A minibinder against a Helicobacter fennelliae fucosyltransferase

The starting design was a 69-residue minibinder with no reliable predicted placement on its target, a putative alpha-1,2-fucosyltransferase from Helicobacter fennelliae. Nothing here was measured; every structure and effect was computed.

Target sequence: MLQEIKTKNFNNKSYFNGLFQDYRYFHHIRESLLQDFTLKSPLQGNNATLKAHITSTLDSAFLHIRRGDYLSNNNWYFVKLGSAYYNSAIRLLKSKIPKPHIFVFSDDKQWCKNHFLSYLDNEVKDNVSFEFIQGNTQADATKEMELMRSCQNAIIANSTFSWWASYLIQNPNKIIICPSRFFL

Starting design: MKPLIFNGKPSLSEEEIEEKAEKLTSKVVKKLEKNGVKVTEEMKDNLLFEFMMRYALGDEEIEKEFTIN

Predicted structure:
């Protein structure tokens, strides 16, 4: 299983889920992810431009929004994150970083671009820059991971994908904001 | 849901994280089963993963939250 995981492309979201379900190998998973991201070809095209932009952005944070409607029988135990969480999380981030630049990542990018800000209180949006990351699909999971971990800080969803992105941020002073529970 | 905040890079080794998370998971599962809750293997795996995540991020208060008097 671990060797099979190491030889697979990290572009597949199901691969990341399988990797995290075998958490008794936590140290192997960390080293494998670092090797795969650092030993593969650099980002190209739009993602290379985005990474350079994110890397040069002061007080950056990624914010991950999970909107997929999971099957109720298989996903009934996941906490559903709504506007209350994201408002509180941004307030908490601002208590440490007063003027953050937030890069928004999501599995439903068009909805987030068109609607996410309308769910935030006006004072939460004050002194915050928002950029909505576009162009990647589910097949681009490893590219999304590389962009997310290039931020300095994070607001994660109850998603193992965004948790790993936040763990891999190398800023020694990183601020990570997460839900208090991933499961009911 | 109220968010949690973690600052800086955690100091625990990966071995320490795994050991602490397994220990806390075992304590929580034992208490759940004592109170008549049937704990599936999926539930145990989810608990262990959540505890590993929080220890990895440097959570020093997790044991108070999940310890039952």
């Amino acid at each position: 299983m671990l060797q099979e995981i190491k030889t697979k492309n990290f572009n597949n979201k199901s691969y990341f889920n399988g990797l995290f379900q075998d958490y008794r190998y936590f140290h192997h998973i960390r080293e494998s992810l670092l090797q795969d991201f650092t030993l593969k070809s650099p980002l190209q095209g739009n993602n290379a431009t985005l990474k350079a932009h994110i890397t040069s952005t002061l007080d950056s944070a990624f914010l991950h929004i999970r909107r997929g409607d999971y099957l109720s029988n298989n996903n009934w135990y996941f906490v559903k994150l709504g506007s209350a969480y994201y408002n509180s999380a941004i307030r908490l981030l601002k208590s440490k970083i007063p003027k953050p630049h937030i890069f928004v990542f999501s599995d439903d990018k068009q909805w987030c671009k068109n609607h996410f800000l309308s769910y935030l209180d006006n004072e939460v949006k004050d002194n915050v820059s928002f950029e909505f990351i576009q162009g990647n699909t589910q097949a681009d999971a490893t590219k999304e991971m590389e962009l997310m971990r290039s931020c300095q800080n994070a607001i994660i969803a109850n998603s193992t994908f965004s948790w790993w992105a936040s763990y891999l941020i190398q800023n020694p002073n990183k601020i990570i904001i997460c839900p208090s529970r991933f499961f009911l | 849901m109220k968010p949690l905040i973690f600052n800086g890079k955690p100091s625990l080794s990966e071995e320490e994280i795994e050991e602490k998370a397994e220990k806390l998971t075992s304590k929580v599962v034992k208490k759940l089963e004592k109170n008549g809750v049937k704990v599936t293997e999926e539930m145990k795996d989810n608990l262990l993963f959540e505890f590993m995540m929080r220890y990895a991020l440097g959570d020093e208060e997790i044991e108070k939250e999940f310890t039952i008097n």

Each trial mutated the reference, meaning the best binder so far, and was compared with it.

Trial 1 made N7K in a loop and N46G in helix 2, neither having established contacts. Predicted binding was about the same, and the start remained the reference. K7 only grazed target N173, K174 and I175, and G46 grazed target F16 and F183.

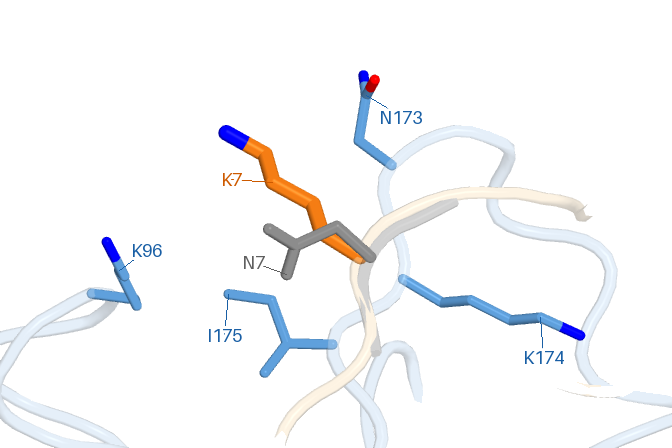
N7K by target N173, K174 and I175, with the old side chain gray, the new one orange and target residues blue. Here and below, any dashes link polar atoms that lie close in one sampled model; some don't hold up in repeat predictions, and the text doesn't count them.

Trial 2 made F6L in the binder's strand, with E50M and M52F in helix 2, again without established contacts. It came out ahead in the prediction and became the reference. L6 lay against target W163 and C178 and formed a backbone hydrogen bond with I176. M50 settled among target F78, T160, W163 and F182, while F52 met target F26. Replacing a charge with a flexible, nonpolar side chain plausibly suited that aromatic patch, though no mutation was tested alone.

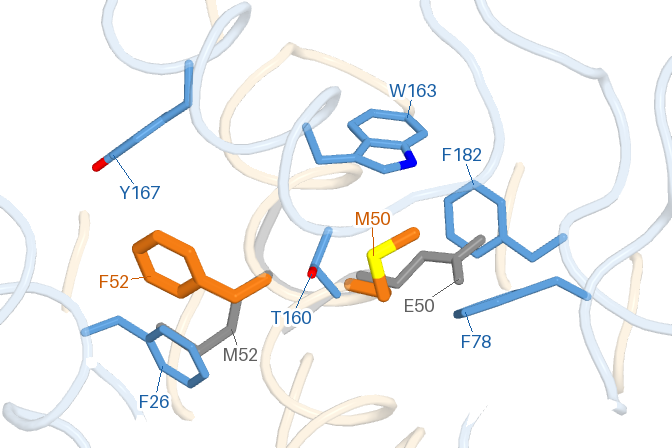
E50M and M52F with target F26, F78, W163 and F182.

Trial 3 combined L4I and E14D. Strand residue L4 had paired backbones with target C178 and rested against C178 and S180; E14, in helix 1, had brushed target H27 and Y167. The pair was predicted to boost binding and was kept. I4 preserved the strand contacts, and D14 formed a salt bridge with target R30. Binder I5, V28 and R54 gained contacts, while E42 and F49 lost some. Both the charge pairing and isoleucine's preference for strands may have helped.

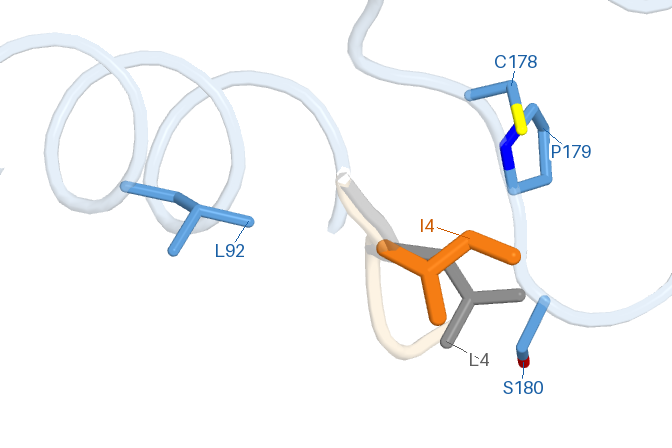
L4I beside target C178 and S180.

Trial 4 introduced I5V in the strand and L47R in helix 2. I5 had rested against target L92, K96 and I175, and L47 against target F182 and F183. The variant came out far behind in the prediction and was dropped. It could not be placed reliably, perhaps because arginine brought a charge into a nonpolar contact.

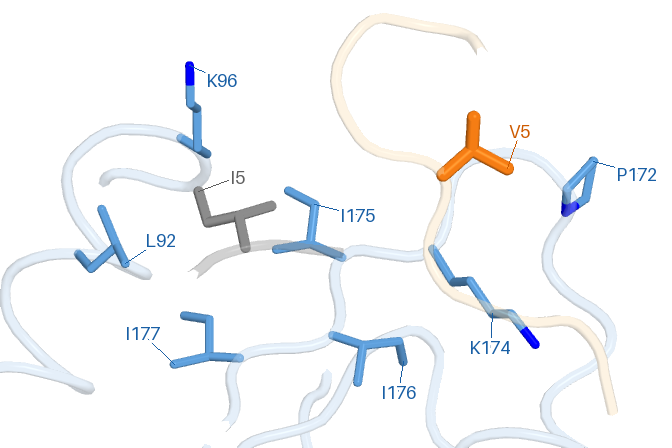
I5V among target L92, K96 and I175.

Trial 5 made the loop mutations K2R and G8N, plus E42R in helix 2. The backbone of K2 had hydrogen-bonded to target S180; G8 had grazed target K174, and E42 target K13 and Y77. Together they were predicted to diminish binding, so the reference stood. R2 kept its bonds, N8 sat closer against target K174, and R42 stayed peripheral. Binder K9 lost its hydrogen bond to target P172, but E22 and L48 gained contacts with target Y23, leaving no clear explanation.

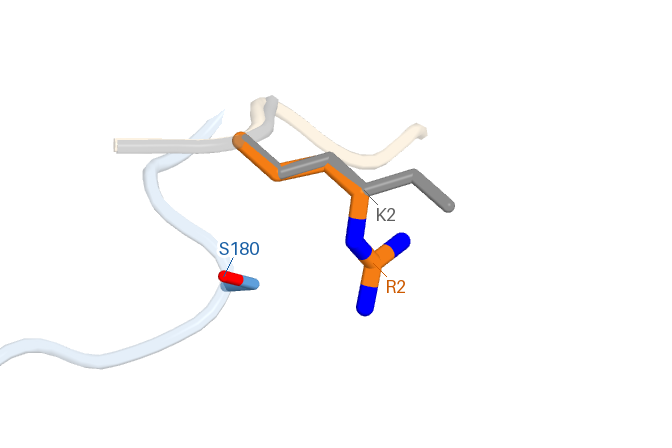
K2R next to target S180.

Trial 6 changed helix 2 with M43I and R54W. M43 had leaned on target W76 and Y77. R54 had lain against target W163 and F182 while hydrogen-bonding to the backbone of P179 and S180. The mutations were predicted to diminish binding greatly and were discarded. No dependable placement emerged. Tryptophan probably could not reproduce arginine's reach and multiple hydrogen bonds, although branching at binder position 43 may also have hurt.

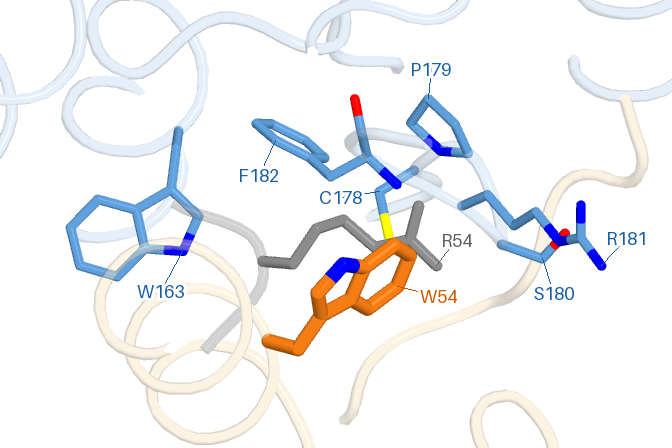
R54W with target W163, P179, S180 and F182.

Trial 7 paired I4F with F51M. I4 had contacted target C178 and S180, and F51, in helix 2, target F182 and F183. In the prediction this variant came out behind, and it was not kept. F4 retained the strand pairing and added target P179, but binder R54 lost its hydrogen bonds to target P179 and S180, and M51 no longer reached target F182. Those losses may have outweighed new contacts from binder E18 and L48.

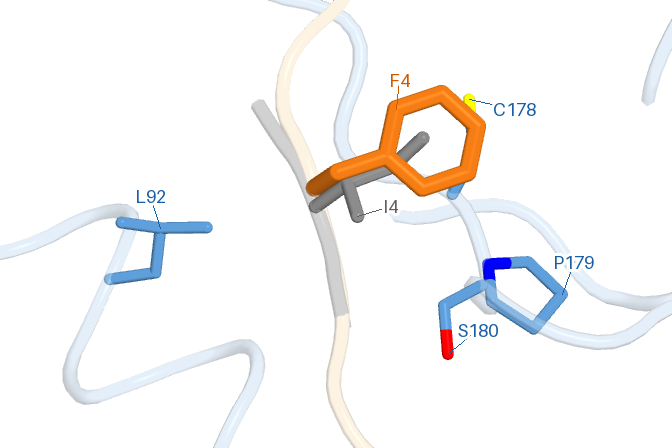
I4F beside target C178, P179 and S180.

Trial 8 made S11T and I62V. Loop residue S11 had no lasting contact, and I62, in helix 3, had skimmed target F182. Predicted binding was essentially unchanged, and the reference stayed. Neither new residue engaged the target steadily, consistent with mild substitutions outside the core interface.

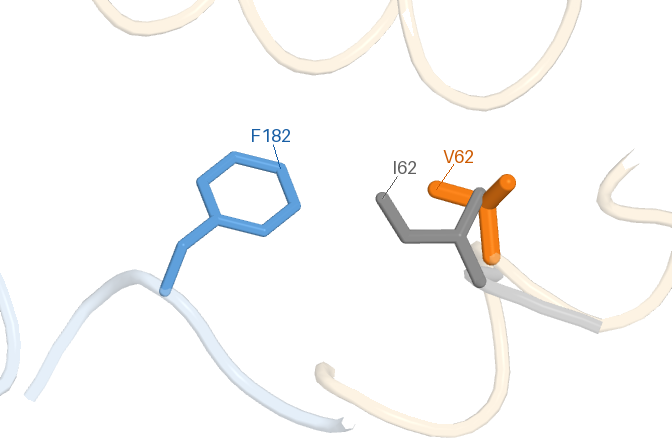
I62V near target F182.

Trial 9 replaced two helical glutamates through E18I and E42V. E18 had lightly touched target Y23, and E42 target K13 and Y77. The prediction put the variant about level with the reference, which was retained. I18 now rested against target Y23, while V42 only brushed target Y77. Extra nonpolar contact at this edge apparently added little.

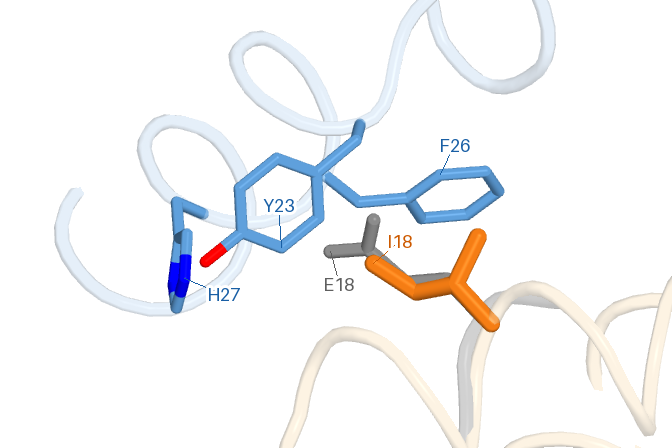
E18I with target Y23, F26 and H27.

Trial 10 combined P3Y, E22F and R54W. In the strand, P3 had nestled against target helix residues Y85, S88, A89 and L92. E22, in helix 1, had no steady partner, and R54 had bonded to the backbone of target P179 and S180. The design came out far behind in the prediction and was set aside. Its position on the target was uncertain. Losing the arginine was again a possible cause, as was crowding a tyrosine into the space of a compact proline.

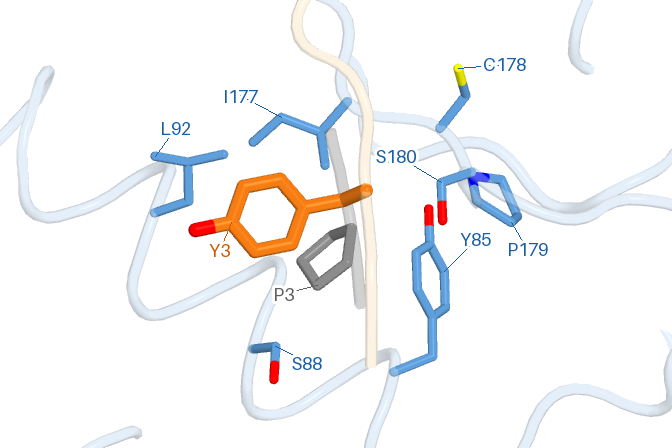
P3Y by target Y85, S88 and L92.

Trial 11 made M50S and I62F. M50 had sat among target F78, N158, T160, W163 and F182, whereas I62 had only skimmed target F182. Binding was predicted to diminish, and neither mutation was kept. S50 contacted just target W163 and F183, F62 found no steady partner, and binder V28, F51 and M53 lost contacts. Small, polar serine probably left the aromatic patch underfilled.

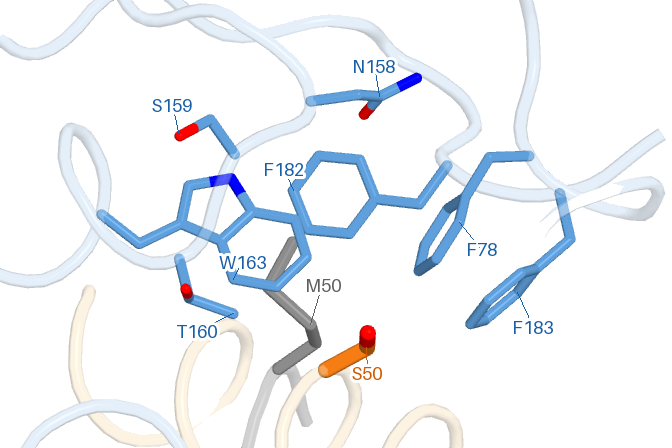
M50S among target F78, T160, W163 and F182.

Trial 12 introduced F52Y and T67G. F52 had rested on target F26, while loop residue T67 had no lasting contact. This pair came out ahead in the prediction and was carried forward. Y52 only grazed target Y23, F26 and H27, G67 stayed free, and binder L48 gained contact with target Y23. A hydroxyl may suit this edge of the interface, but the contacts did not clearly explain the gain or single out either mutation.

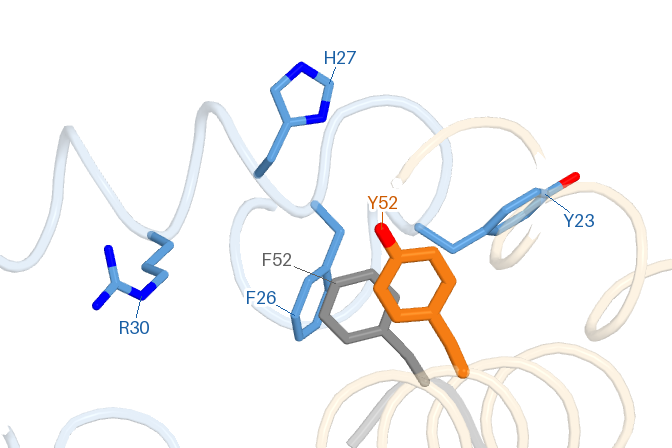
F52Y near target Y23, F26 and H27.

Trial 13 altered the strand with I4L and I5V. I4 had contacted target C178 and S180, and I5 target L92, K96 and I175. Predicted binding held about steady, so the reference kept both isoleucines. L4 made the same contacts, and V5 lost only target I175. In hindsight, this tolerance pointed toward L47R as the problem in trial 4 and weakened the case for L4I in trial 3.

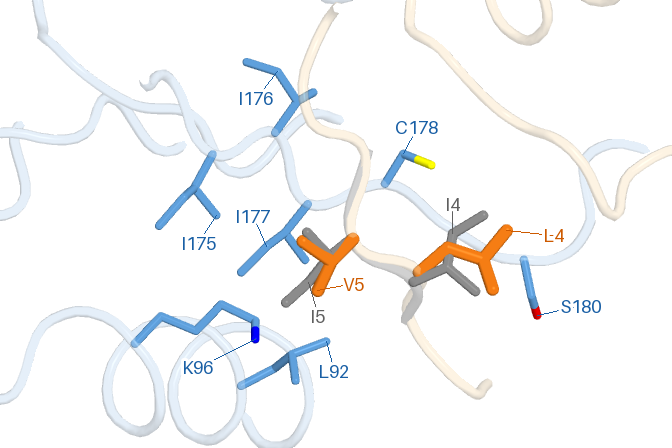
I4L and I5V with target L92, K96, I175 and C178.

Trial 14 made N7Q, M50Y and R54Y. N7 had brushed target K174, and M50 had lain against target F78, W163 and F182. R54 had contacted target W163, C178 and F182 besides bonding to the target backbone. The set was predicted to diminish binding sharply and was dropped. No trustworthy placement remained. Two rigid rings may have overfilled the patch while also removing the arginine's hydrogen bonds.

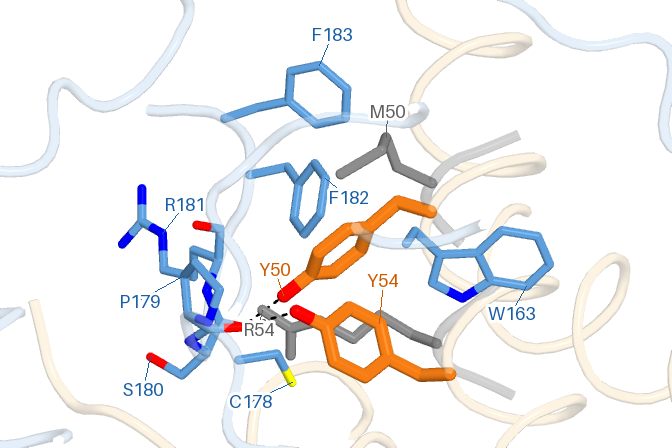
M50Y and R54Y with target W163, P179, S180 and F182.

Trial 15 paired I4E with N7K. I4 had lain against target C178 and S180, and N7 had grazed target K174. The prediction left this variant far behind, and the reference stood. There was no reliable pose to inspect. Glutamate was the likelier culprit, since it put a charge where leucine and isoleucine had supplied nonpolar contact.

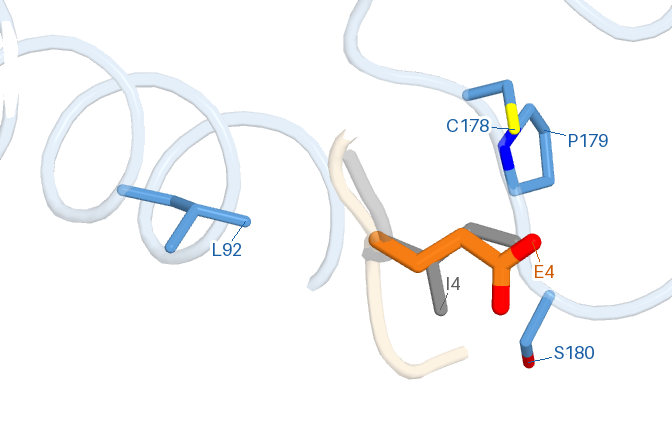
I4E beside target C178 and S180.

Trial 16 combined M43V and R54W. M43 had leaned on target W76 and Y77, and R54 had bonded to the backbone of target P179 and S180. The variant came out far behind in the prediction and was discarded. Like every variant lacking R54, it had no dependable placement, which implicated the arginine, although that residue was never changed alone.

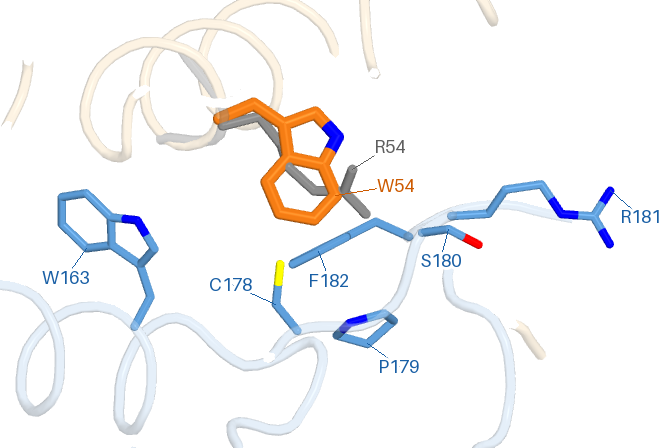
R54W among target W163, C178, P179, S180 and F182.

The best design was that of trial 12, carrying L4I, F6L, E14D, E50M, F52Y (originally methionine) and T67G. It came out far ahead of the start in the prediction, with moderate confidence in its modelled interface.

Final design: MKPIILNGKPSLSDEEIEEKAEKLTSKVVKKLEKNGVKVTEEMKDNLLFMFYMRYALGDEEIEKEFGIN

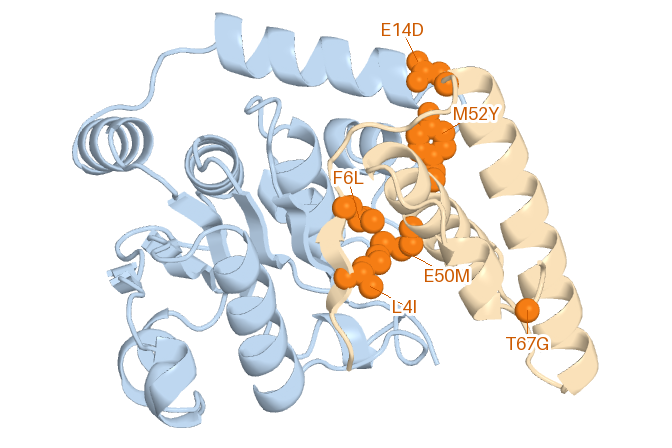
The final complex, with the target pale blue, the binder pale orange and side chains that differ from the start as orange spheres.

The predictions favored a binder whose N-terminal segment paired backbones with target I176, C178 and S180. That segment did best with compact P3, leucine or isoleucine at position 4, isoleucine or valine at 5, and leucine at 6. They also favored a largely nonpolar helix covering the target's aromatic residues: binder M43 against target W76 and Y77, L47 and F51 against target F183, and flexible M50 among target F78, W163 and F182. Binder R54 supplied both packing and hydrogen bonds to the backbone of target P179 and S180.

The predictions disfavored variants with a charge at binder position 4 or 47, a bulky ring at 3, 4 or 54, or serine or tyrosine at 50, though all of these came with other mutations. Small aliphatic replacements at peripheral binder positions 18, 42 and 62 made little predicted difference.